Mutating a nanobody against a DDE family transposase

The surface this nanobody covered, on a DDE family transposase from Streptomycetaceae, was mostly beta strand, with hydrophobic side chains lying among arginines and a few acidic residues. All structures here were computed, and every verdict on binding came from a predicted score for the interface, with nothing measured.

Target, possibly one domain of the protein: MFAVELSFTVDRVGVPPSTETVEASVLRNGCGGRTRLEHLRVRRIAQAMFVVAFLAARTAGDASDFARRIGWQVSAELRHLQYIGQRVWTGDDF

Starting nanobody: QVQLQESGGGLVQAGGSLRLSCAASERTGVILSMGWFRQGPGKEREFAAAIDFFFDSTYYADSVKGRFTISRDNDKNTVYLQMNSLKPDDTAVYYCAASTRIYLGKGDYESVYDYWGQGTQVTVSS

Computed backbone of the complex, before any changes:
């Protein structure tokens, strides 16, 4: 099992998406394929939106590729959110 | 960059209480976890307590469990360490630490934290 953190900046101007809207976008874009999305949680902290997703993946590279794809897809789908990076944790980190 | 300011240290008698505060006052990055470390006379710096802002999880060294409580202010980058039932062995410089990483409860505590305060002295007399 792997955990991935997706980080987004949230625009101060306009109405940024809710945590529920971001969650729905991750779920839509995370279905299908080899890497299976098990759980996720979305939180806004300060001027950033964070997604932590728990993945059934073969390798950390597969988890990282999943995170990068989802980060870009969510940012393309939702306004006022810009994907800025990810981090990957293995089972040894949690 | 993050700057950390500790306060609340001082001299207290054994069995007493103190409350430490740490305020983060910088604009770079989003702080996702904060913690307290301590260094007693002639000892290496050791972990005392941590709080993760994403999951709201708290973690304690065995030596302080049940006596120390870490908490935070929801609207500020400020954490508190409530220290009860203090013992002379709790005498140390207490350091606040902060990270832009989520802390998931495993790994080397010190390596997680990128930002450190200058420390505040806590002295517990018998």
């Amino acid at each position: 099992m792997f955990a991935v953190e997706l980080s987004f900046t949230v625009d101060r101007v306009g109405v940024p998406p809710s945590t529920e809207t971001v969650e729905a976008s991750v779920l839509r874009n995370g279905c299908g394929g080899r890497t299976r999305l098990e759980h996720l949680r979305v939180r806004r902290i300060a001027q950033a939106m964070f997604v932590v997703a728990f993945l059934a993946a073969r390798t950390a590279g597969d988890a990282s590729d999943f995170a990068r794809r989802i980060g870009w897809q969510v940012s393309a789908e939702l306004r006022h959110l810009q994907y800025i990076g990810q981090r990957v944790w293995t089972g040894d980190d949690f | 960059q993050v700057q950390l300011q500790e306060s609340g240290g001082g001299l207290v008698q054994a069995g007493g209480s103190l409350r430490l505060s740490c305020a983060a006052s910088e604009r770079t990055g989003v702080i996702l976890s904060m913690g307290w470390f301590r260094q007693g006379p002639g000892k290496e710096r050791e972990f005392a307590a941590a709080i993760d802002f994403f999951f709201d999880s708290t973690y304690y060294a065995d030596s302080v469990k049940g006596r120390f409580t870490i908490s935070r202010d929801n609207d500020k980058n400020t954490v508190y360490l409530q220290m009860n039932s203090l013992k002379p062995d709790d005498t140390a410089v207490y350091y606040c630490a902060a990270s832009t990483r989520i802390y998931l409860g495993k790994g080397d505590y010190e390596s997680v934290y990128d930002y450190w305060g200058q420390g505040t002295q806590v002295t517990v007399s018998s």

Numbering runs sequentially along each chain, without an antibody scheme. Mutations were always in the binder, and each round was built on and compared with the parent, the best design up to then.

Round 1 combined F55->L and D56->N in CDR2. F55 had rested against target R41, V52 and F54, and D56 had formed a salt bridge with target R43. The pair scored below the parent. No reliable pose emerged, so the lost ring, the lost charge or both could have been responsible.

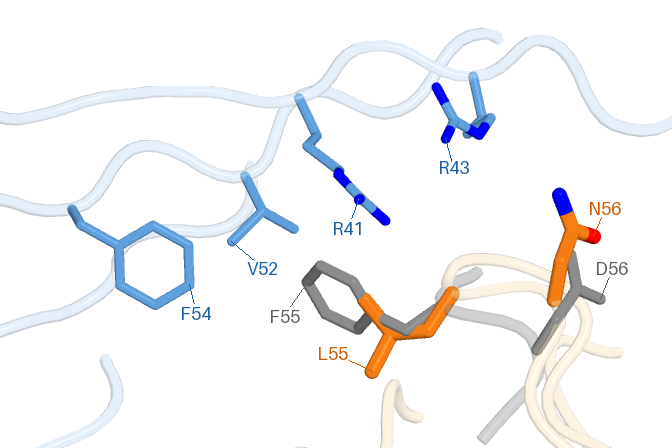
F55->L and D56->N, with old side chains gray, new ones orange, and target R41, R43, V52 and F54 blue. These views use one predicted model apiece and draw its polar contacts as dashes; the text goes by what most predictions agree on, which may be fewer bonds.

Round 2 paired F54->M with L104->Y. Binder F54, in CDR2, had touched target R41, R43, F50 and V52, while L104, in CDR3, had touched target W89 and F94. Computed binding went down. The variant could not be placed confidently, and with two hydrophobic contacts altered, neither could be singled out.

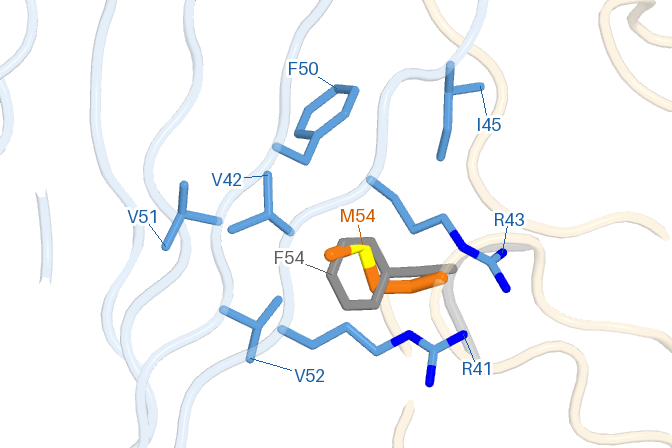
F54->M near target R41, R43, I45, F50 and V52.

In round 3, F54->L and F55->P replaced both CDR2 rings lying over target R41 and V52. This was expected to hurt. The pose was uncertain, but flat packing surface had been removed, and proline may also have distorted the loop.

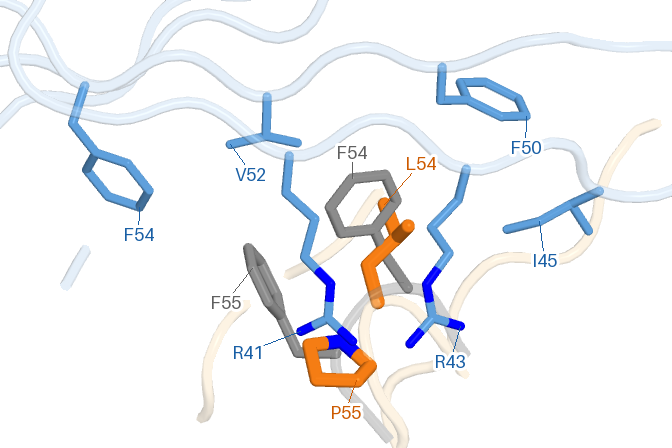
F54->L and F55->P laid onto the parent's pose, beside target R41, R43, F50, V52 and F54.

Round 4 tried D108->P at a CDR3 position with no lasting target contact. It scored about level with the parent and was not kept. Proline made no steady contact either, while binder T100 lost its backbone hydrogen bond to target R87 and binder K106 left target F94, suggesting that those contacts contributed little.

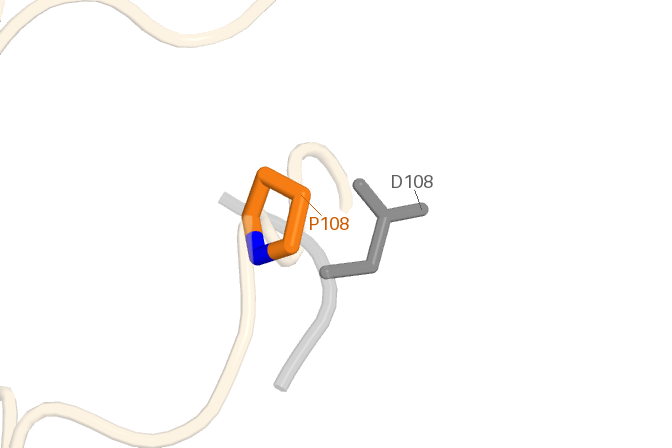
D108->P, with no target residue near enough to draw.

Round 5 made F53->L in CDR2, where the ring had only grazed target R43 and I45. The mutation was predicted to diminish binding. It left no dependable pose, and such light contacts hardly explained the loss; perhaps the ring supported the loop's shape.

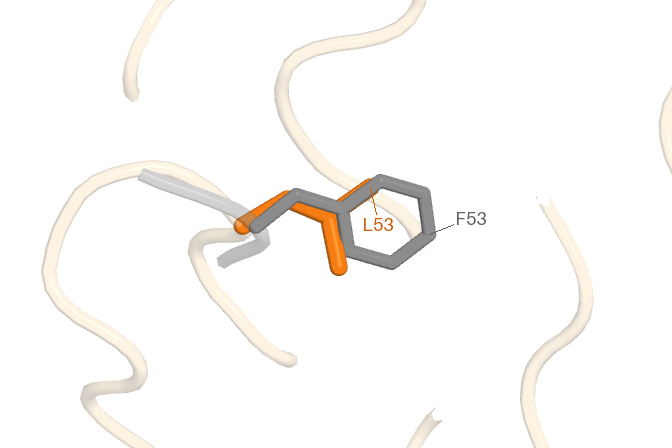
F53->L, with no target residue within drawing distance.

Round 6 introduced F54->T and L104->S, at the ring covering target F50 and V52 and the leucine against target W89 and F94. The variant scored below the parent. Its placement was unresolved, though small polar side chains would plausibly cover these hydrophobic patches poorly.

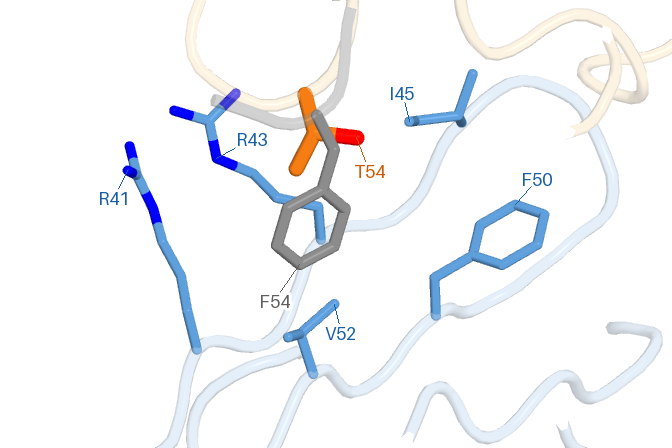
F54->T laid onto the parent's pose, among target R41, R43, I45, F50 and V52.

Round 7 tested F55->W, changing the ring that met target R41, V52 and F54. Computed binding went up, and this became the parent. W55 lay against target R41 and F54, and both it and binder F54 made backbone hydrogen bonds to R41. Binder D56 added a salt bridge to that same arginine, binder I102 reached target V52, and binder R101 moved away from the like-charged target R87, although the binder T100 hydrogen bond was lost. The larger ring may have settled CDR2 around R41, whose flat, charged end suits aromatic partners.

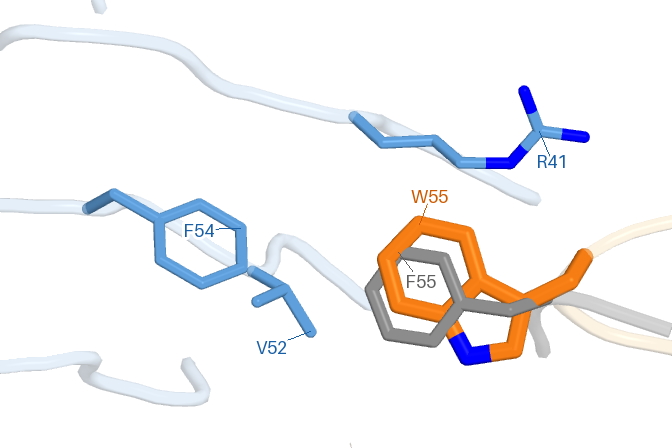
F55->W beside target R41, V52 and F54.

Round 8 combined D56->N and L104->Y. D56 had been bridging target R41 and R43, with L104 still on target W89 and F94. Together they were expected to hurt. N56 only brushed R43, whereas Y104 kept the packing and added a hydrogen bond to target E5. The missing salt bridges were the likelier cause, though the pair was not separated.

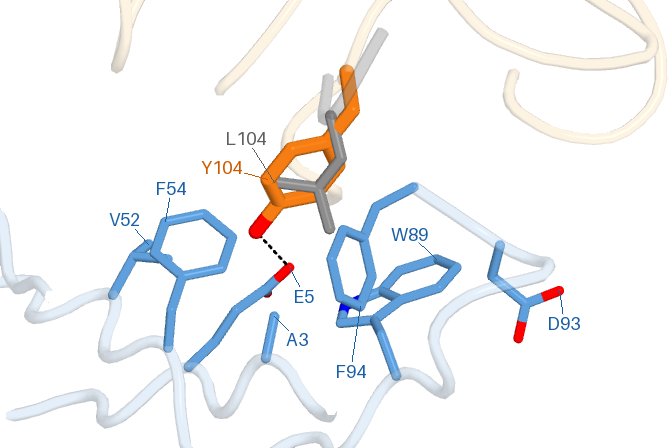
L104->Y near target E5, W89, D93 and F94.

Round 9 brought D56->E, at the partner of target R41 and R43, and S99->I, at a CDR3 site without steady target contact. Computed binding fell sharply. There was no trustworthy pose to show whether the longer acid, a disturbed CDR3 or their combination was responsible.

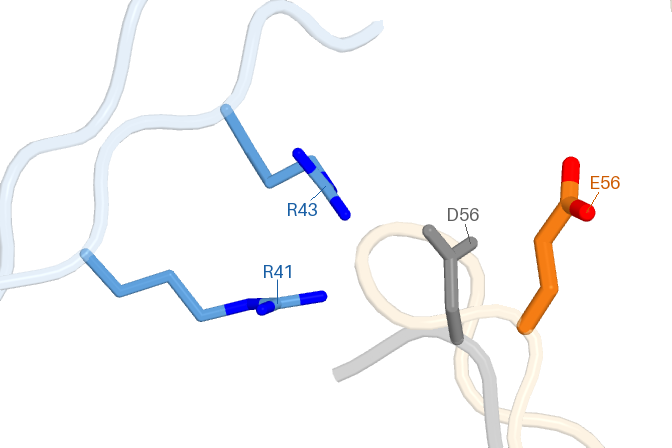
D56->E laid onto the parent's pose, next to target R41 and R43.

Round 10 made I31->R in CDR1, where isoleucine had lightly touched target I45. It scored far below the parent. The arginine likewise just grazed I45, but binder L32 and F54 lost their packing there, and binder R72 and R101 came near target R43 and R87, respectively. A shifted fit that brought positive charges together was a plausible cause.

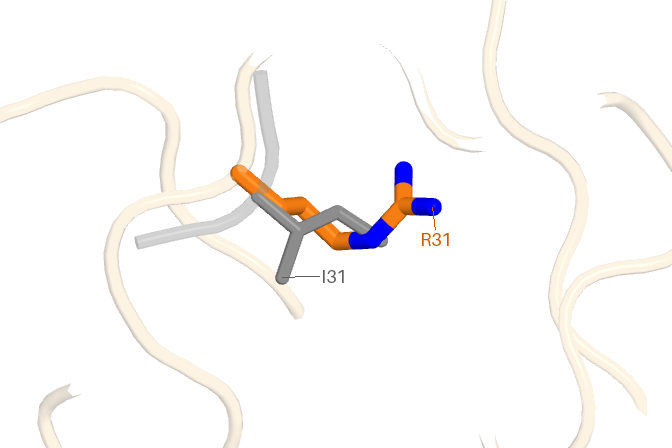
I31->R, with no target residue close enough to show.

In round 11, F54->Y added a hydroxyl to the binder ring seated among target R41, R43, I45, F50 and V52. This was predicted to diminish binding greatly. Tyrosine kept those neighbors and even added hydrogen bonds, including to the backbone of target R41 and V52, so the contacts did not explain the drop. Burying a polar group in a snug site may have cost more than the bonds returned.

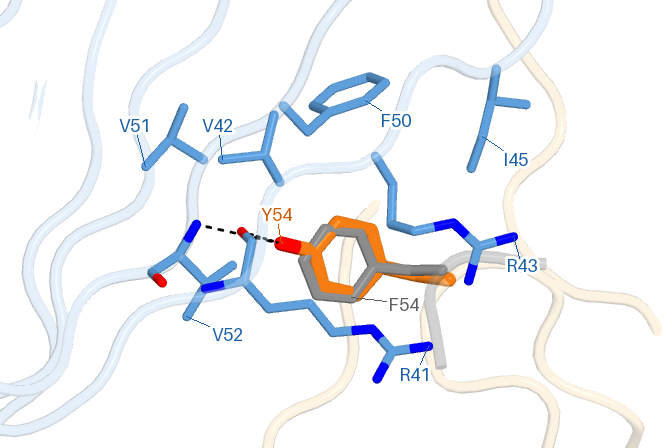
F54->Y among target R41, R43, I45, F50 and V52.

Round 12 used D56->G, removing the side chain paired with target R41 and R43. Computed binding went down. Glycine held no steady contact, and binder F54 lost its backbone hydrogen bond to R41. As a lone mutation, this gave the clearest support for an acid here, although glycine may also have loosened the loop.

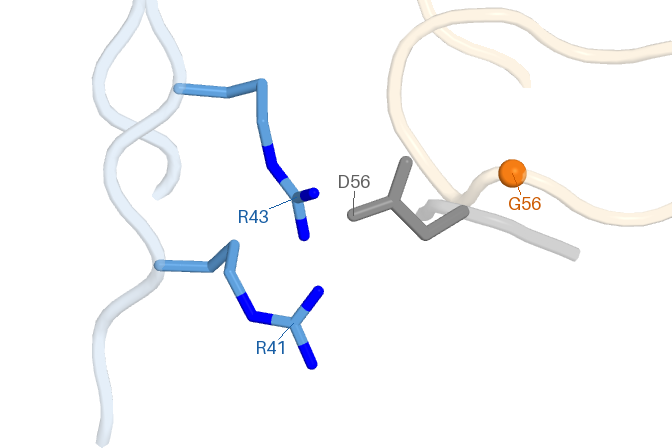
D56->G beside target R41 and R43.

Round 13 tried L32->F at a CDR1 residue resting on target I45 and F50. The change was expected to hurt. Phenylalanine kept both contacts, but binder F54 came off I45, perhaps because the extra bulk crowded their shared patch.

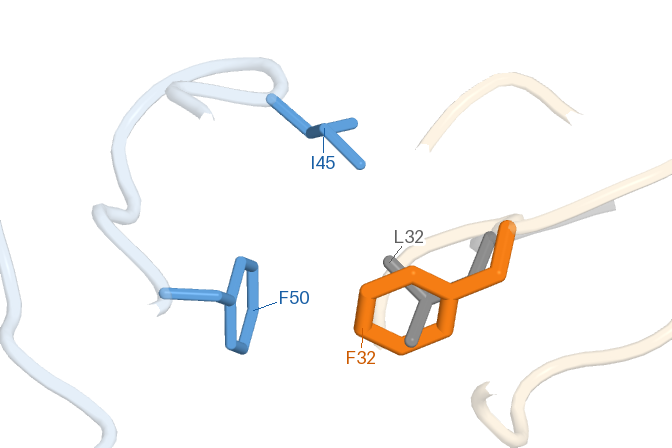
L32->F against target I45 and F50.

Round 14 joined V30->S in CDR1 with R101->K in CDR3. V30 had sat on target I45 and F50, and R101 had scarcely reached target R87. The result scored below the parent. S30 kept F50 but traded packing on I45 for a hydrogen bond to its backbone, while K101 stayed peripheral. Lost hydrophobic cover seemed the more likely cause, without being isolated.

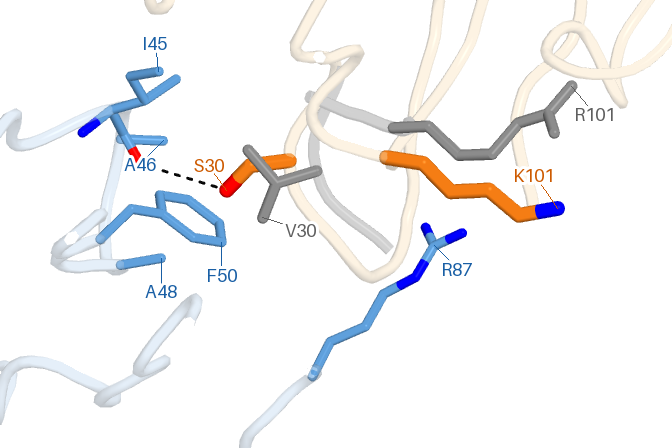
V30->S and R101->K with target I45, A46, A48, F50 and R87.

Round 15 made L104->Q, replacing the leucine on target W89 and F94. Computed binding declined. Glutamine only skimmed target W89, D93 and F94, and binder I102 lost target V52. A polar amide was probably a poor match for this aromatic patch.

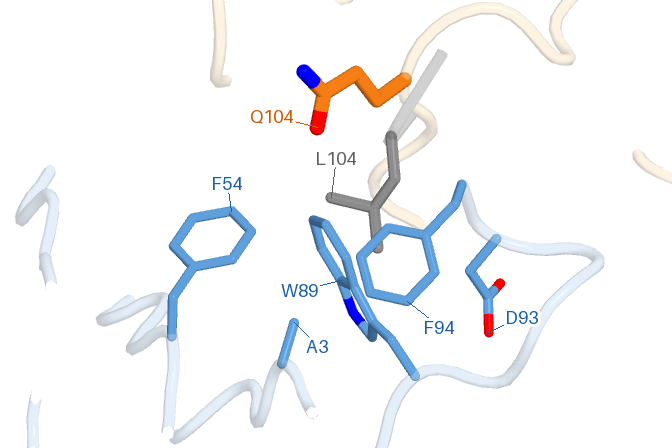
L104->Q near target W89, D93 and F94.

Round 16 combined L32->I and G105->R. L32 had touched target I45 and F50, while G105, in CDR3, had no steady partner. The pair was predicted to boost binding greatly and became the parent. I32 retained only F50, and R105 lay against target D93 and hydrogen bonded to its backbone. Binder K106 gave up D93, and binder F54 came off I45, so that contact was apparently dispensable. The new CDR3 contact could explain the gain, but so could a better fit of isoleucine, and neither mutation was tried alone.

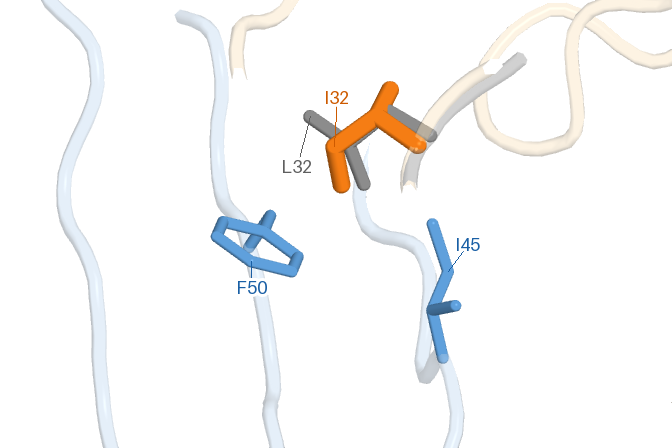
L32->I beside target I45 and F50.

Round 17 paired D56->E with K106->G. D56 had bridged target R41 and R43, while K106 in CDR3 no longer had a steady contact. Computed binding was essentially unchanged, and the parent stayed. E56 kept a salt bridge to R43 alone and packed against it, and binder W55 regained target V52. Glutamate thus looked tolerable here, hinting that S99->I contributed to the drop in round 9, though the parents differed.

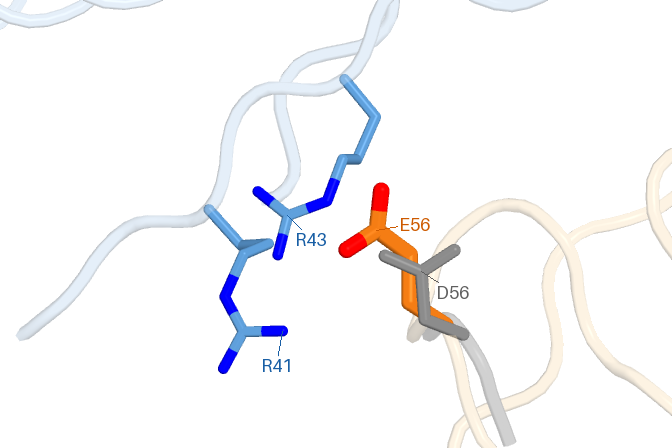
D56->E next to target R41 and R43.

The best design came from round 16 and carried L32->I, F55->W and G105->R. It scored far above the start, with a confidently predicted interface.

Final nanobody: QVQLQESGGGLVQAGGSLRLSCAASERTGVIISMGWFRQGPGKEREFAAAIDFFWDSTYYADSVKGRFTISRDNDKNTVYLQMNSLKPDDTAVYYCAASTRIYLRKGDYESVYDYWGQGTQVTVSS

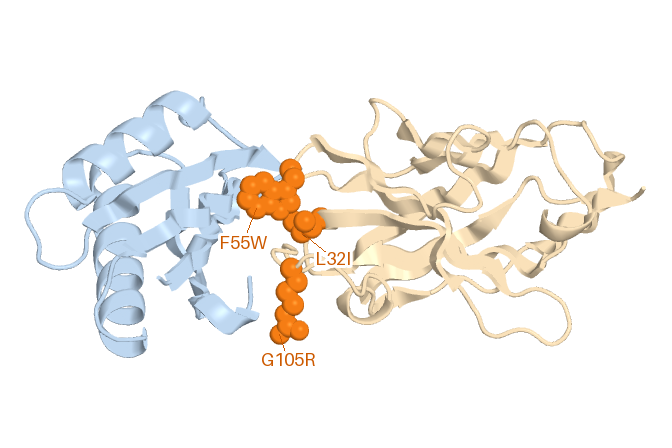
The final complex, with the target pale blue, the binder pale orange and the side chains changed from the start as orange spheres.

For this target, the predictions favored a CDR2 built around target R41 and R43: phenylalanine at binder position 54, reaching target F50 and V52, tryptophan at 55 against R41, and an acid at 56, where aspartate engaged both arginines. They also favored aliphatic side chains on the nearby hydrophobic surface, with binder V30 and I32 on target F50, binder I102 on target F50 and V52, and binder L104 on target W89 and F94. Arginine at binder 105, against target D93, was favored together with I32.

The predictions argued against removing the charge at binder 56, putting polar side chains at 54, 104 and probably 30, enlarging 32 to phenylalanine, or placing arginine at 31. Extra hydrogen bonds did not by themselves improve computed binding, and binder I31 and F53 were worth preserving despite hardly touching the target.